# A nanobody against a Streptomyces SsgA family regulator

The starting design is a nanobody (VHH) modelled against helices, strands and loops of an SsgA family sporulation and cell division regulator from Streptomyces. Every structure here, and every gain, loss or tie in binding, is a computational estimate rather than a measurement.

Target: MATFSDGSLPDQRSTTRRVIAHQVREDTRIPVTTTLRYDSRDPYAVGFVFHVAPGADVVWYVDRGMLHAGVDAPAGTGDVRVSPSPGGEVLLDLDRDGHRALIAVDRGPLVKLLRKSYALVPLGGESAHLDWTAVTDALAS

Starting design: QLQLVESGGGLVQAGGSMRLSCAASRNIDLFAVGWHRQAPGKQRELVAKIIYERTDYADSVKGRFTISRDNTKNTVYLQMNSLKVEDTAVYYCAALRLSDLDLYWGQGTQVTVSS

Computed backbone of the complex, before any changes:
């Protein structure tokens, strides 16, 4: 993976934060070690890496703008929804091919990850960080 | 895993209008979406693309076609105005997952422009 740097500042393209999320099922809450990540080369997405078992990760990508809105008010429709919940959590309602997961993540760490991501790519500035040639070539193939 | 279903094609008179829809089986917020067409005996060509709010068009359709998306319905549209006989083709929706550039295709919808 190639990087460019001006040589006077650290070249940081990504930020991560490890948290304990909870999968909410009926009346149980199952802790899941989770890595939040943002990479400026995929500027619209925040990754949620759920470490569900040794050597077994489940990865979801959620739109950063939706997360930005969803930490304070319900955002999204259909199979990806984000909303605040009582007690300082953010609820992710994720449905992939009929497999629904309801995940609670503490608001504080999520907001901190988002704020660090804005230092890499300002909200609304994502298009300047997308490789438009690569996307266009792939879409045209 | 991702399924795309085009609809809205059919027969239309030259100078007329038609709107195509591409319905995705799940969230496509993090996908680029394009409309391709293939006329009989010709190579498939990308005519319109949308990534978030940014759109671009092939020269042959600029000013006549408009691509748009409604993420609340996981649907992308192609509004086709001032249709010409040379717009006759099978139109395909394609969605590209931005994280790994994996490409998914719909099965196509026929558009026939008669004089």
């Amino acid at each position: 993976m190639a990087t460019f740097s001006d040589g006077s500042l650290p070249d940081q393209r990504s930020t991560t934060r490890r948290v304990i999320a909870h999968q909410v099922r009926e009346d149980t809450r199952i802790p899941v070690t989770t890595t939040l990540r943002y990479d400026s080369r995929d500027p619209y997405a925040v990754g949620f890496v759920f470490h569900v078992a040794p050597g077994a990760d489940v990865v979801w990508y959620v739109d950063r703008g939706m997360l930005h809105a969803g930490v304070d008010a319900p955002a999204g429709t259909g199979d990806v929804r984000v909303s605040p919940s009582p007690g300082g959590e953010v609820l992710l309602d994720l449905d992939r091919d009929g497999h629904r997961a309801l995940i609670a993540v503490d608001r504080g760490p999520l907001v901190k990850l988002l704020r660090k991501s804005y230092a890499l790519v300002p909200l609304g500035g994502e298009s300047a960080h997308l490789d438009w040639t690569a996307v266009t070539d792939a879409l045209a193939s | 895993q991702l399924q795309l279903v085009e609809s809205g094609g059919g027969l239309v008179q030259a100078g007329g209008s038609m709107r195509l829809s591409c319905a995705a089986s799940r969230n496509i917020d993090l996908f680029a979406v394009g409309w391709h067409r293939q006329a009989p005996g010709k190579q498939r060509e990308l005519v319109a693309k949308i990534i978030y709010e940014r759109t671009d068009y092939a020269d042959s359709v600029k000013g006549r076609f408009t691509i748009s998306r409604d993420n609340t319905k996981n649907t992308v549209y192609l509004q086709m105005n001032s249709l010409k006989v040379e717009d006759t083709a099978v139109y395909y929706c394609a969605a590209l997952r931005l994280s790994d550039l994996d490409l998914y295709w719909g099965q196509g919808t026929q558009v026939t422009v008669s004089s």

Numbering is sequential along each chain, not by an antibody scheme. In CDR1, binder Leu30 rests against target Tyr44, Ala45, Tyr61, Val62 and Asp63. In CDR2, binder Tyr52 hydrogen-bonds to target Asp63, while Ile51 and Arg54 meet target Trp132. CDR3 leucines cover the target helix carrying Val135, Ala138 and Leu139, and framework His36 hydrogen-bonds to the backbone of that Leu139.

Each design is made from the current lead, and a mutation is carried forward only when it produces a new lead.

## CDR3 and CDR2 along the target helix

Provided Leu101→Phe is present in CDR3, the binder's predicted hold on the target stays about the same. Leucine touches target Ala138, and the ring also reaches Ala134 and Val135. The wider contact brings no evident benefit, so the starting design remains the current lead.

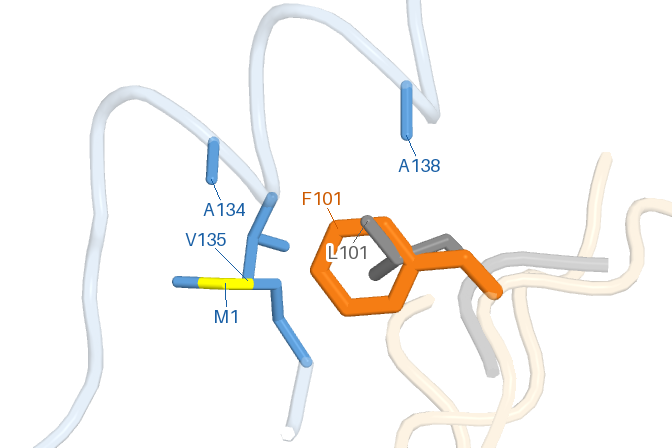
Leu101→Phe near target Met1, Ala134, Val135 and Ala138, with the old side chain gray, the new one orange and target residues blue. Each close-up shows one of several predicted models, with close polar atoms joined by dashes; the text counts only contacts that most of the models share.

With Tyr52→Leu in CDR2, predicted binding is compromised. Leucine keeps the contact with target Tyr44 and adds Trp132, but cannot hydrogen-bond to Asp63. Binder Leu30 also loses target Val62. The polar link to Asp63 seems worth more than the new nonpolar contact.

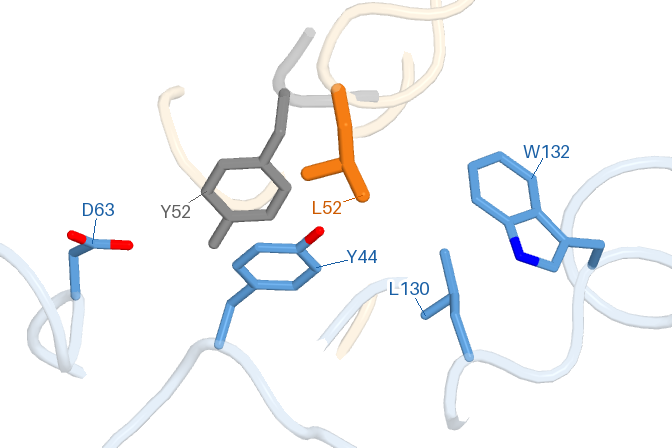
Tyr52→Leu with target Tyr44, Asp63, Leu130 and Trp132.

The Arg54→Gly variant, also in CDR2, is expected to bind less tightly than the current lead. Arginine lies against target Trp132, which glycine hardly reaches. Losing a long, cationic side chain beside an aromatic ring is a plausible cause.

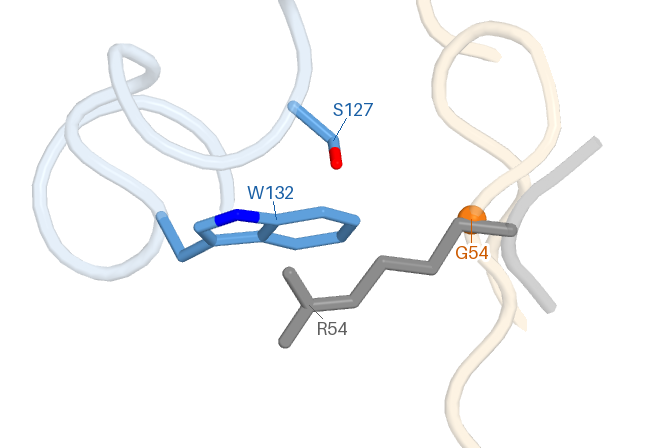
Arg54→Gly with target Ser127 and Trp132.

## The loop bases facing target Leu139

Val33→Leu in CDR1 makes no appreciable difference to computed binding. Both side chains only graze target Leu139, so the extra carbon apparently finds nothing to engage. Valine stays.

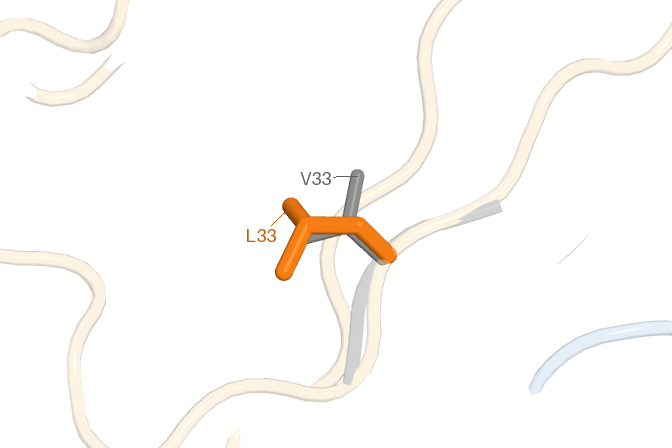
Val33→Leu, with no target residue close enough to be drawn.

The predicted effect of Gly34→Gln, next along CDR1, is strongly unfavorable. Glycine sits at the edge of contact with target Leu139, and with glutamine the binder cannot be placed reliably. The site may lack room for a long side chain, though there are no dependable new contacts to confirm this.

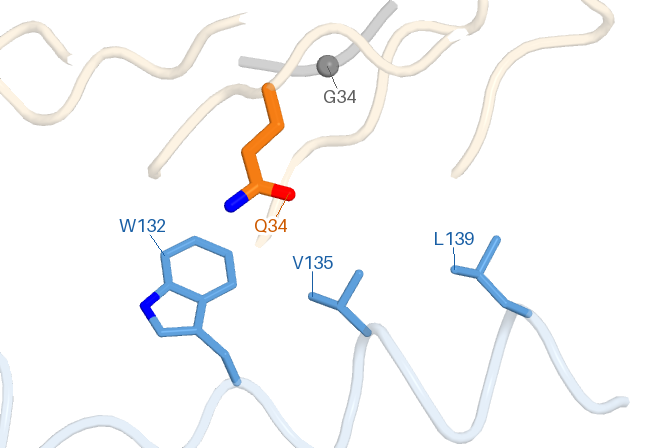
Gly34→Gln with target Trp132, Val135 and Leu139.

With Ala94→Phe at the base of CDR3, the modelled hold loosens sharply. Alanine likewise just brushes target Leu139, and the variant has no convincing bound arrangement. The ring may crowd the interface or the nanobody itself. A residue that makes little contact does not necessarily have free space beside it.

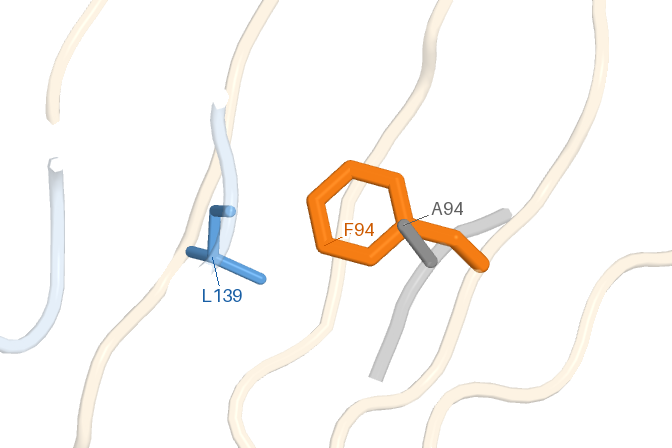
Ala94→Phe with target Leu139.

## The arginine positions in CDR2 and CDR1

If Arg54→Pro is made in CDR2, binding is expected to be severely compromised. The arginine that lies on target Trp132 is gone, and no trustworthy complex emerges. Proline also restricts the backbone and removes its amide hydrogen, which could explain why it costs more than glycine.

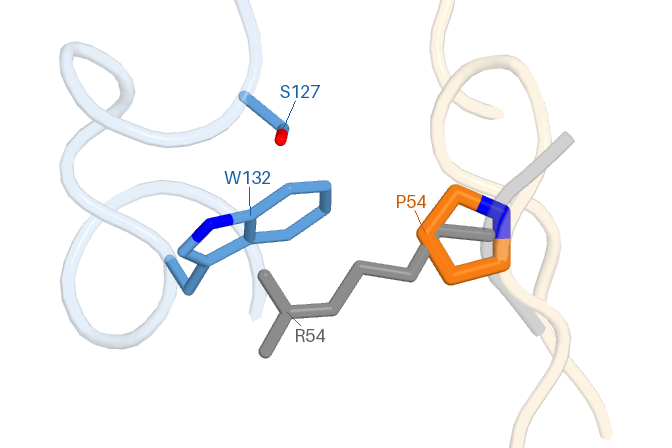
Arg54→Pro with target Ser127 and Trp132.

The Arg26→Phe variant in CDR1 is predicted to bind less tightly than the current lead. Binder Arg26 sits close to target Arg96, positive charge against positive charge. Phenylalanine removes that pairing but scarcely touches Arg96, and the backbone hydrogen bond between binder Asn27 and target Asp79 disappears. Relieving repulsion is apparently not enough.

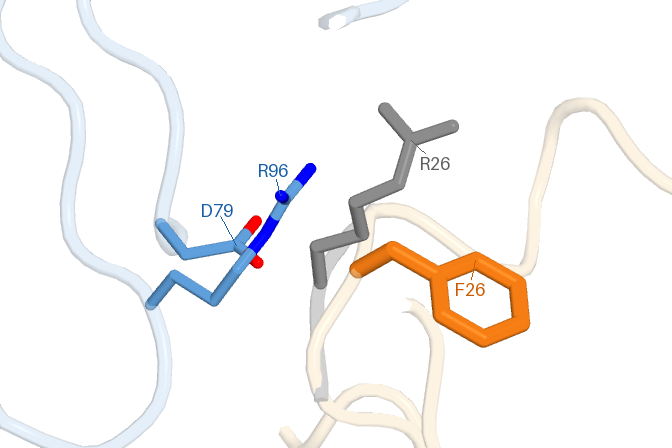
Arg26→Phe with target Asp79 and Arg96, the old binder laid onto the new pose.

Arg26→His makes the nanobody bind better in the prediction, and this design becomes the current lead. Histidine replaces the like-charge pairing with a hydrogen bond to target Asp97, and binder Tyr52 now also packs against target Asp63. Mostly neutral yet polar, histidine probably suits this mixed-charge patch better than arginine or phenylalanine.

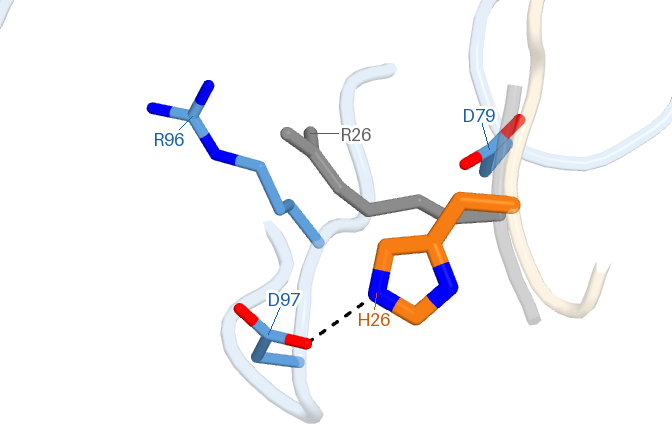
Arg26→His with target Asp79, Arg96 and Asp97.

Arg54→Asp, made with His26 in place, is computed to be unfavorable. Aspartate still contacts target Trp132, so the contacts alone do not explain the loss. Together with glycine and proline, it suggests that the site prefers arginine's length, its positive charge or both.

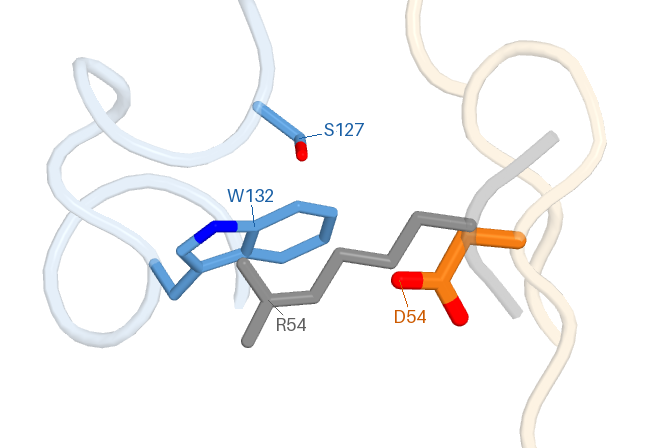
Arg54→Asp with target Ser127 and Trp132.

## The target's aromatic and aliphatic surfaces

Once Leu30→Asn is present in CDR1, the predicted hold weakens greatly. Of leucine's target partners, Tyr44, Ala45, Tyr61, Val62 and Asp63, asparagine keeps only Tyr61, adding a hydrogen bond to Asp42. The binder shifts: its Asn27 leaves target Asp79 and Val80, and its Lys49 loses a hydrogen bond to target Thr136. New contacts from binder Leu46 to target Ala140 and binder Leu98 to target Asp42 do not compensate. Leu30 appears to be a hydrophobic anchor that a similarly sized amide cannot replace.

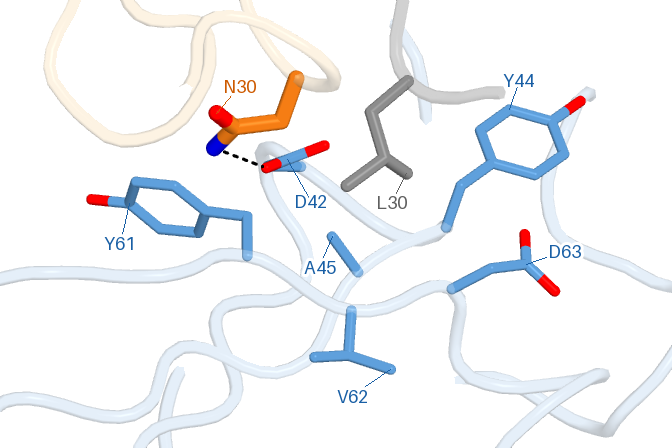
Leu30→Asn with target Asp42, Tyr44, Ala45, Tyr61, Val62 and Asp63.

If Asp56→Phe is made in CDR2, predicted binding suffers badly. Aspartate only skims target Trp132, and the variant yields no reliable placement. The contacts leave the cause open, although the bulky ring may disturb how CDR2 sits.

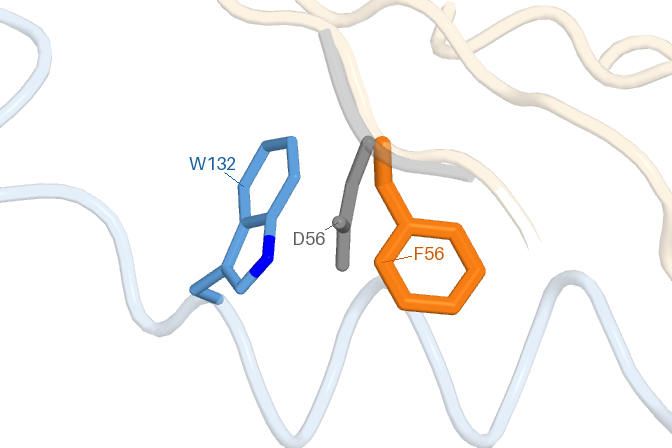
Asp56→Phe with target Trp132, the variant laid onto the earlier design's pose.

The Leu103→Trp variant in CDR3 is modelled as binding far less tightly than the current lead. Tryptophan keeps leucine's contact with target Leu139 and adds Ala138. Binder Glu53, Arg97 and Leu98 gain contacts with target Tyr44, Tyr61 and Asp42, respectively. However, binder Tyr52 loses both its hydrogen bond and its packing with target Asp63, and binder Asn27 leaves target Val80. Accommodating the indole seems to cost more valuable interactions elsewhere.

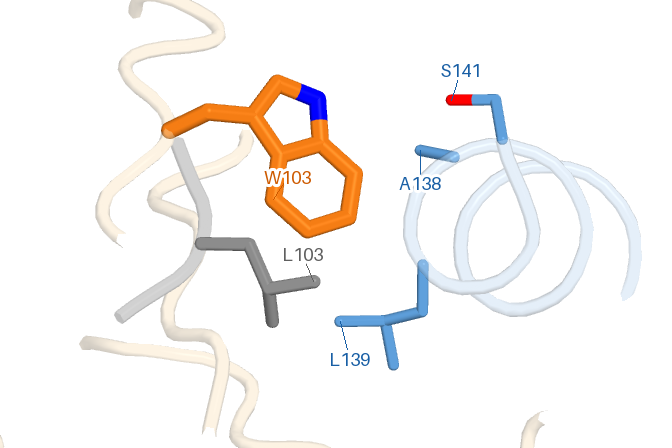
Leu103→Trp with target Ala138, Leu139 and Ser141.

## From target Asp63 across to the helix

Tyr52→Arg in CDR2 improves computed binding and joins His26 in the current lead. Arginine still lies against target Tyr44 and turns the hydrogen bond with Asp63 into a salt bridge. Binder Arg54 gains a hydrogen bond to the backbone of target Ser127, and binder Arg97 meets target Tyr61.

There are costs: binder Asp29 now sits near the like-charged target Asp63, binder His26 loses its bond to target Asp97, and binder Asn27 loses target Val80. Read alongside Tyr52→Leu, the result suggests that this position rewards a polar partner for Asp63, especially a positive one.

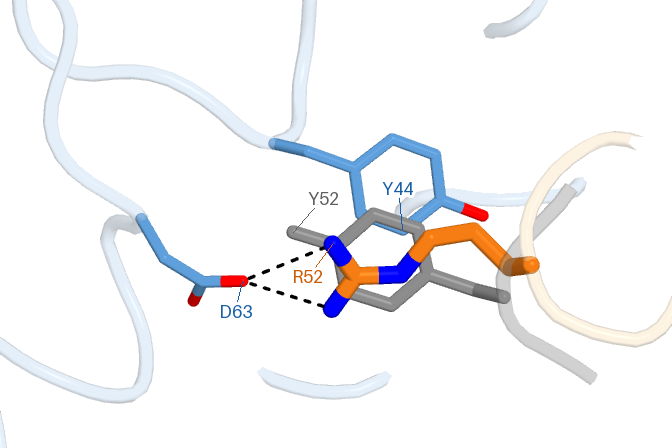
Tyr52→Arg with target Tyr44 and Asp63.

The predicted effect of Gly34→Met in CDR1 is strongly unfavorable. Methionine packs against target Leu139, which glycine hardly reaches. Binder His36, though, trades its hydrogen bond to that residue's backbone for simple packing, and binder Lys49 stops packing against target Thr136. Restoring the bond from binder His26 to target Asp97 and easing the repulsion at binder Asp29 do not make up for this. As with glutamine, a long side chain probably obstructs the helix's approach.

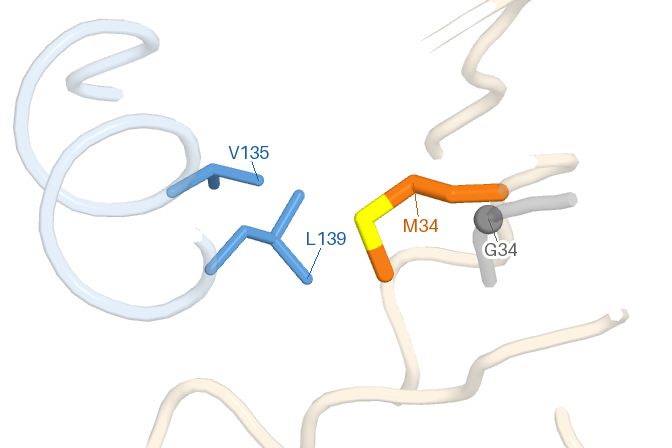
Gly34→Met with target Val135 and Leu139.

Provided Ile51→Val is present in CDR2, the modelled hold tightens, and this design becomes the current lead. Valine keeps target Leu130 and Trp132 but gives up Val135. Binder Arg97 also leaves target Tyr61, while binder Leu98 and Ser99 lose contact with target Asp42. These losses do not explain the gain, though the smaller side chain may fit with less strain.

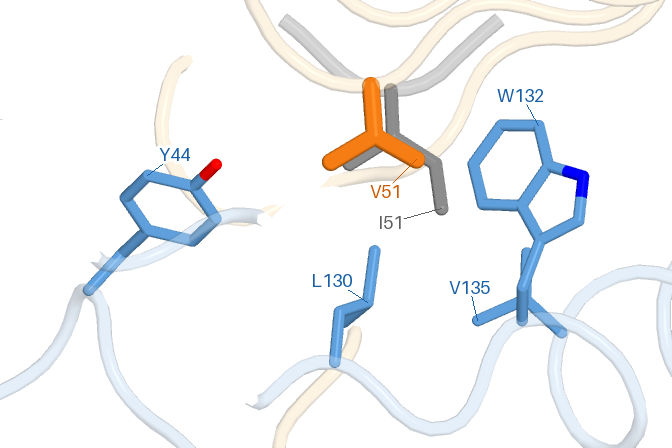
Ile51→Val with target Tyr44, Leu130, Trp132 and Val135.

## The whole interface

The best design overall carries Arg26→His + Ile51→Val + Tyr52→Arg. It is predicted to bind far better than the starting design, and its interface is modelled with confidence.

Final design: QLQLVESGGGLVQAGGSMRLSCAASHNIDLFAVGWHRQAPGKQRELVAKIVRERTDYADSVKGRFTISRDNTKNTVYLQMNSLKVEDTAVYYCAALRLSDLDLYWGQGTQVTVSS

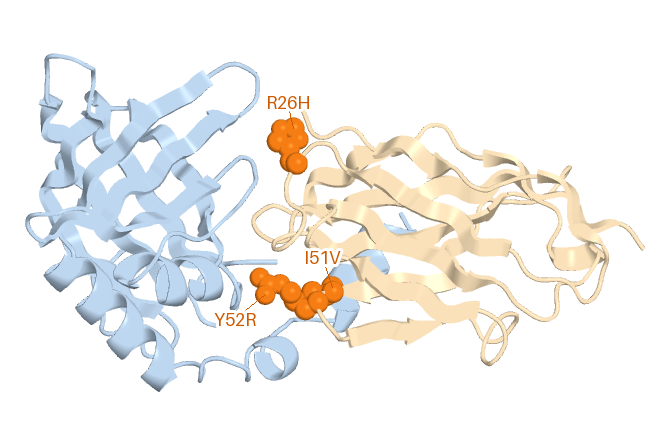
The final complex, with the target pale blue, the binder pale orange and side chains that differ from the start as orange spheres.

The predictions favor a binder with hydrophobic Leu30 against target Tyr44 and Tyr61, and positive Arg52 paired with target Asp63. Around target Trp132, they favor compact Val51 and long, cationic Arg54. Binder position 26 does best with histidine among the residues tried. In the final model it packs against target Arg96, while the backbone of binder Gln1 bonds to target Asp97. Along the helix, binder Leu96 supplies nonpolar packing, and His36 and Lys49 supply hydrogen bonds, though none of these is tested by mutation.

The predictions disfavor long or bulky side chains at binder positions 34 and 94, aromatic replacements at 56 and 103, a polar amide at 30, purely nonpolar residues at 26 and 52, and glycine, proline or aspartate at 54. Against this target, they reward matched charge and a close fit, while added bulk along the helix is neutral at best.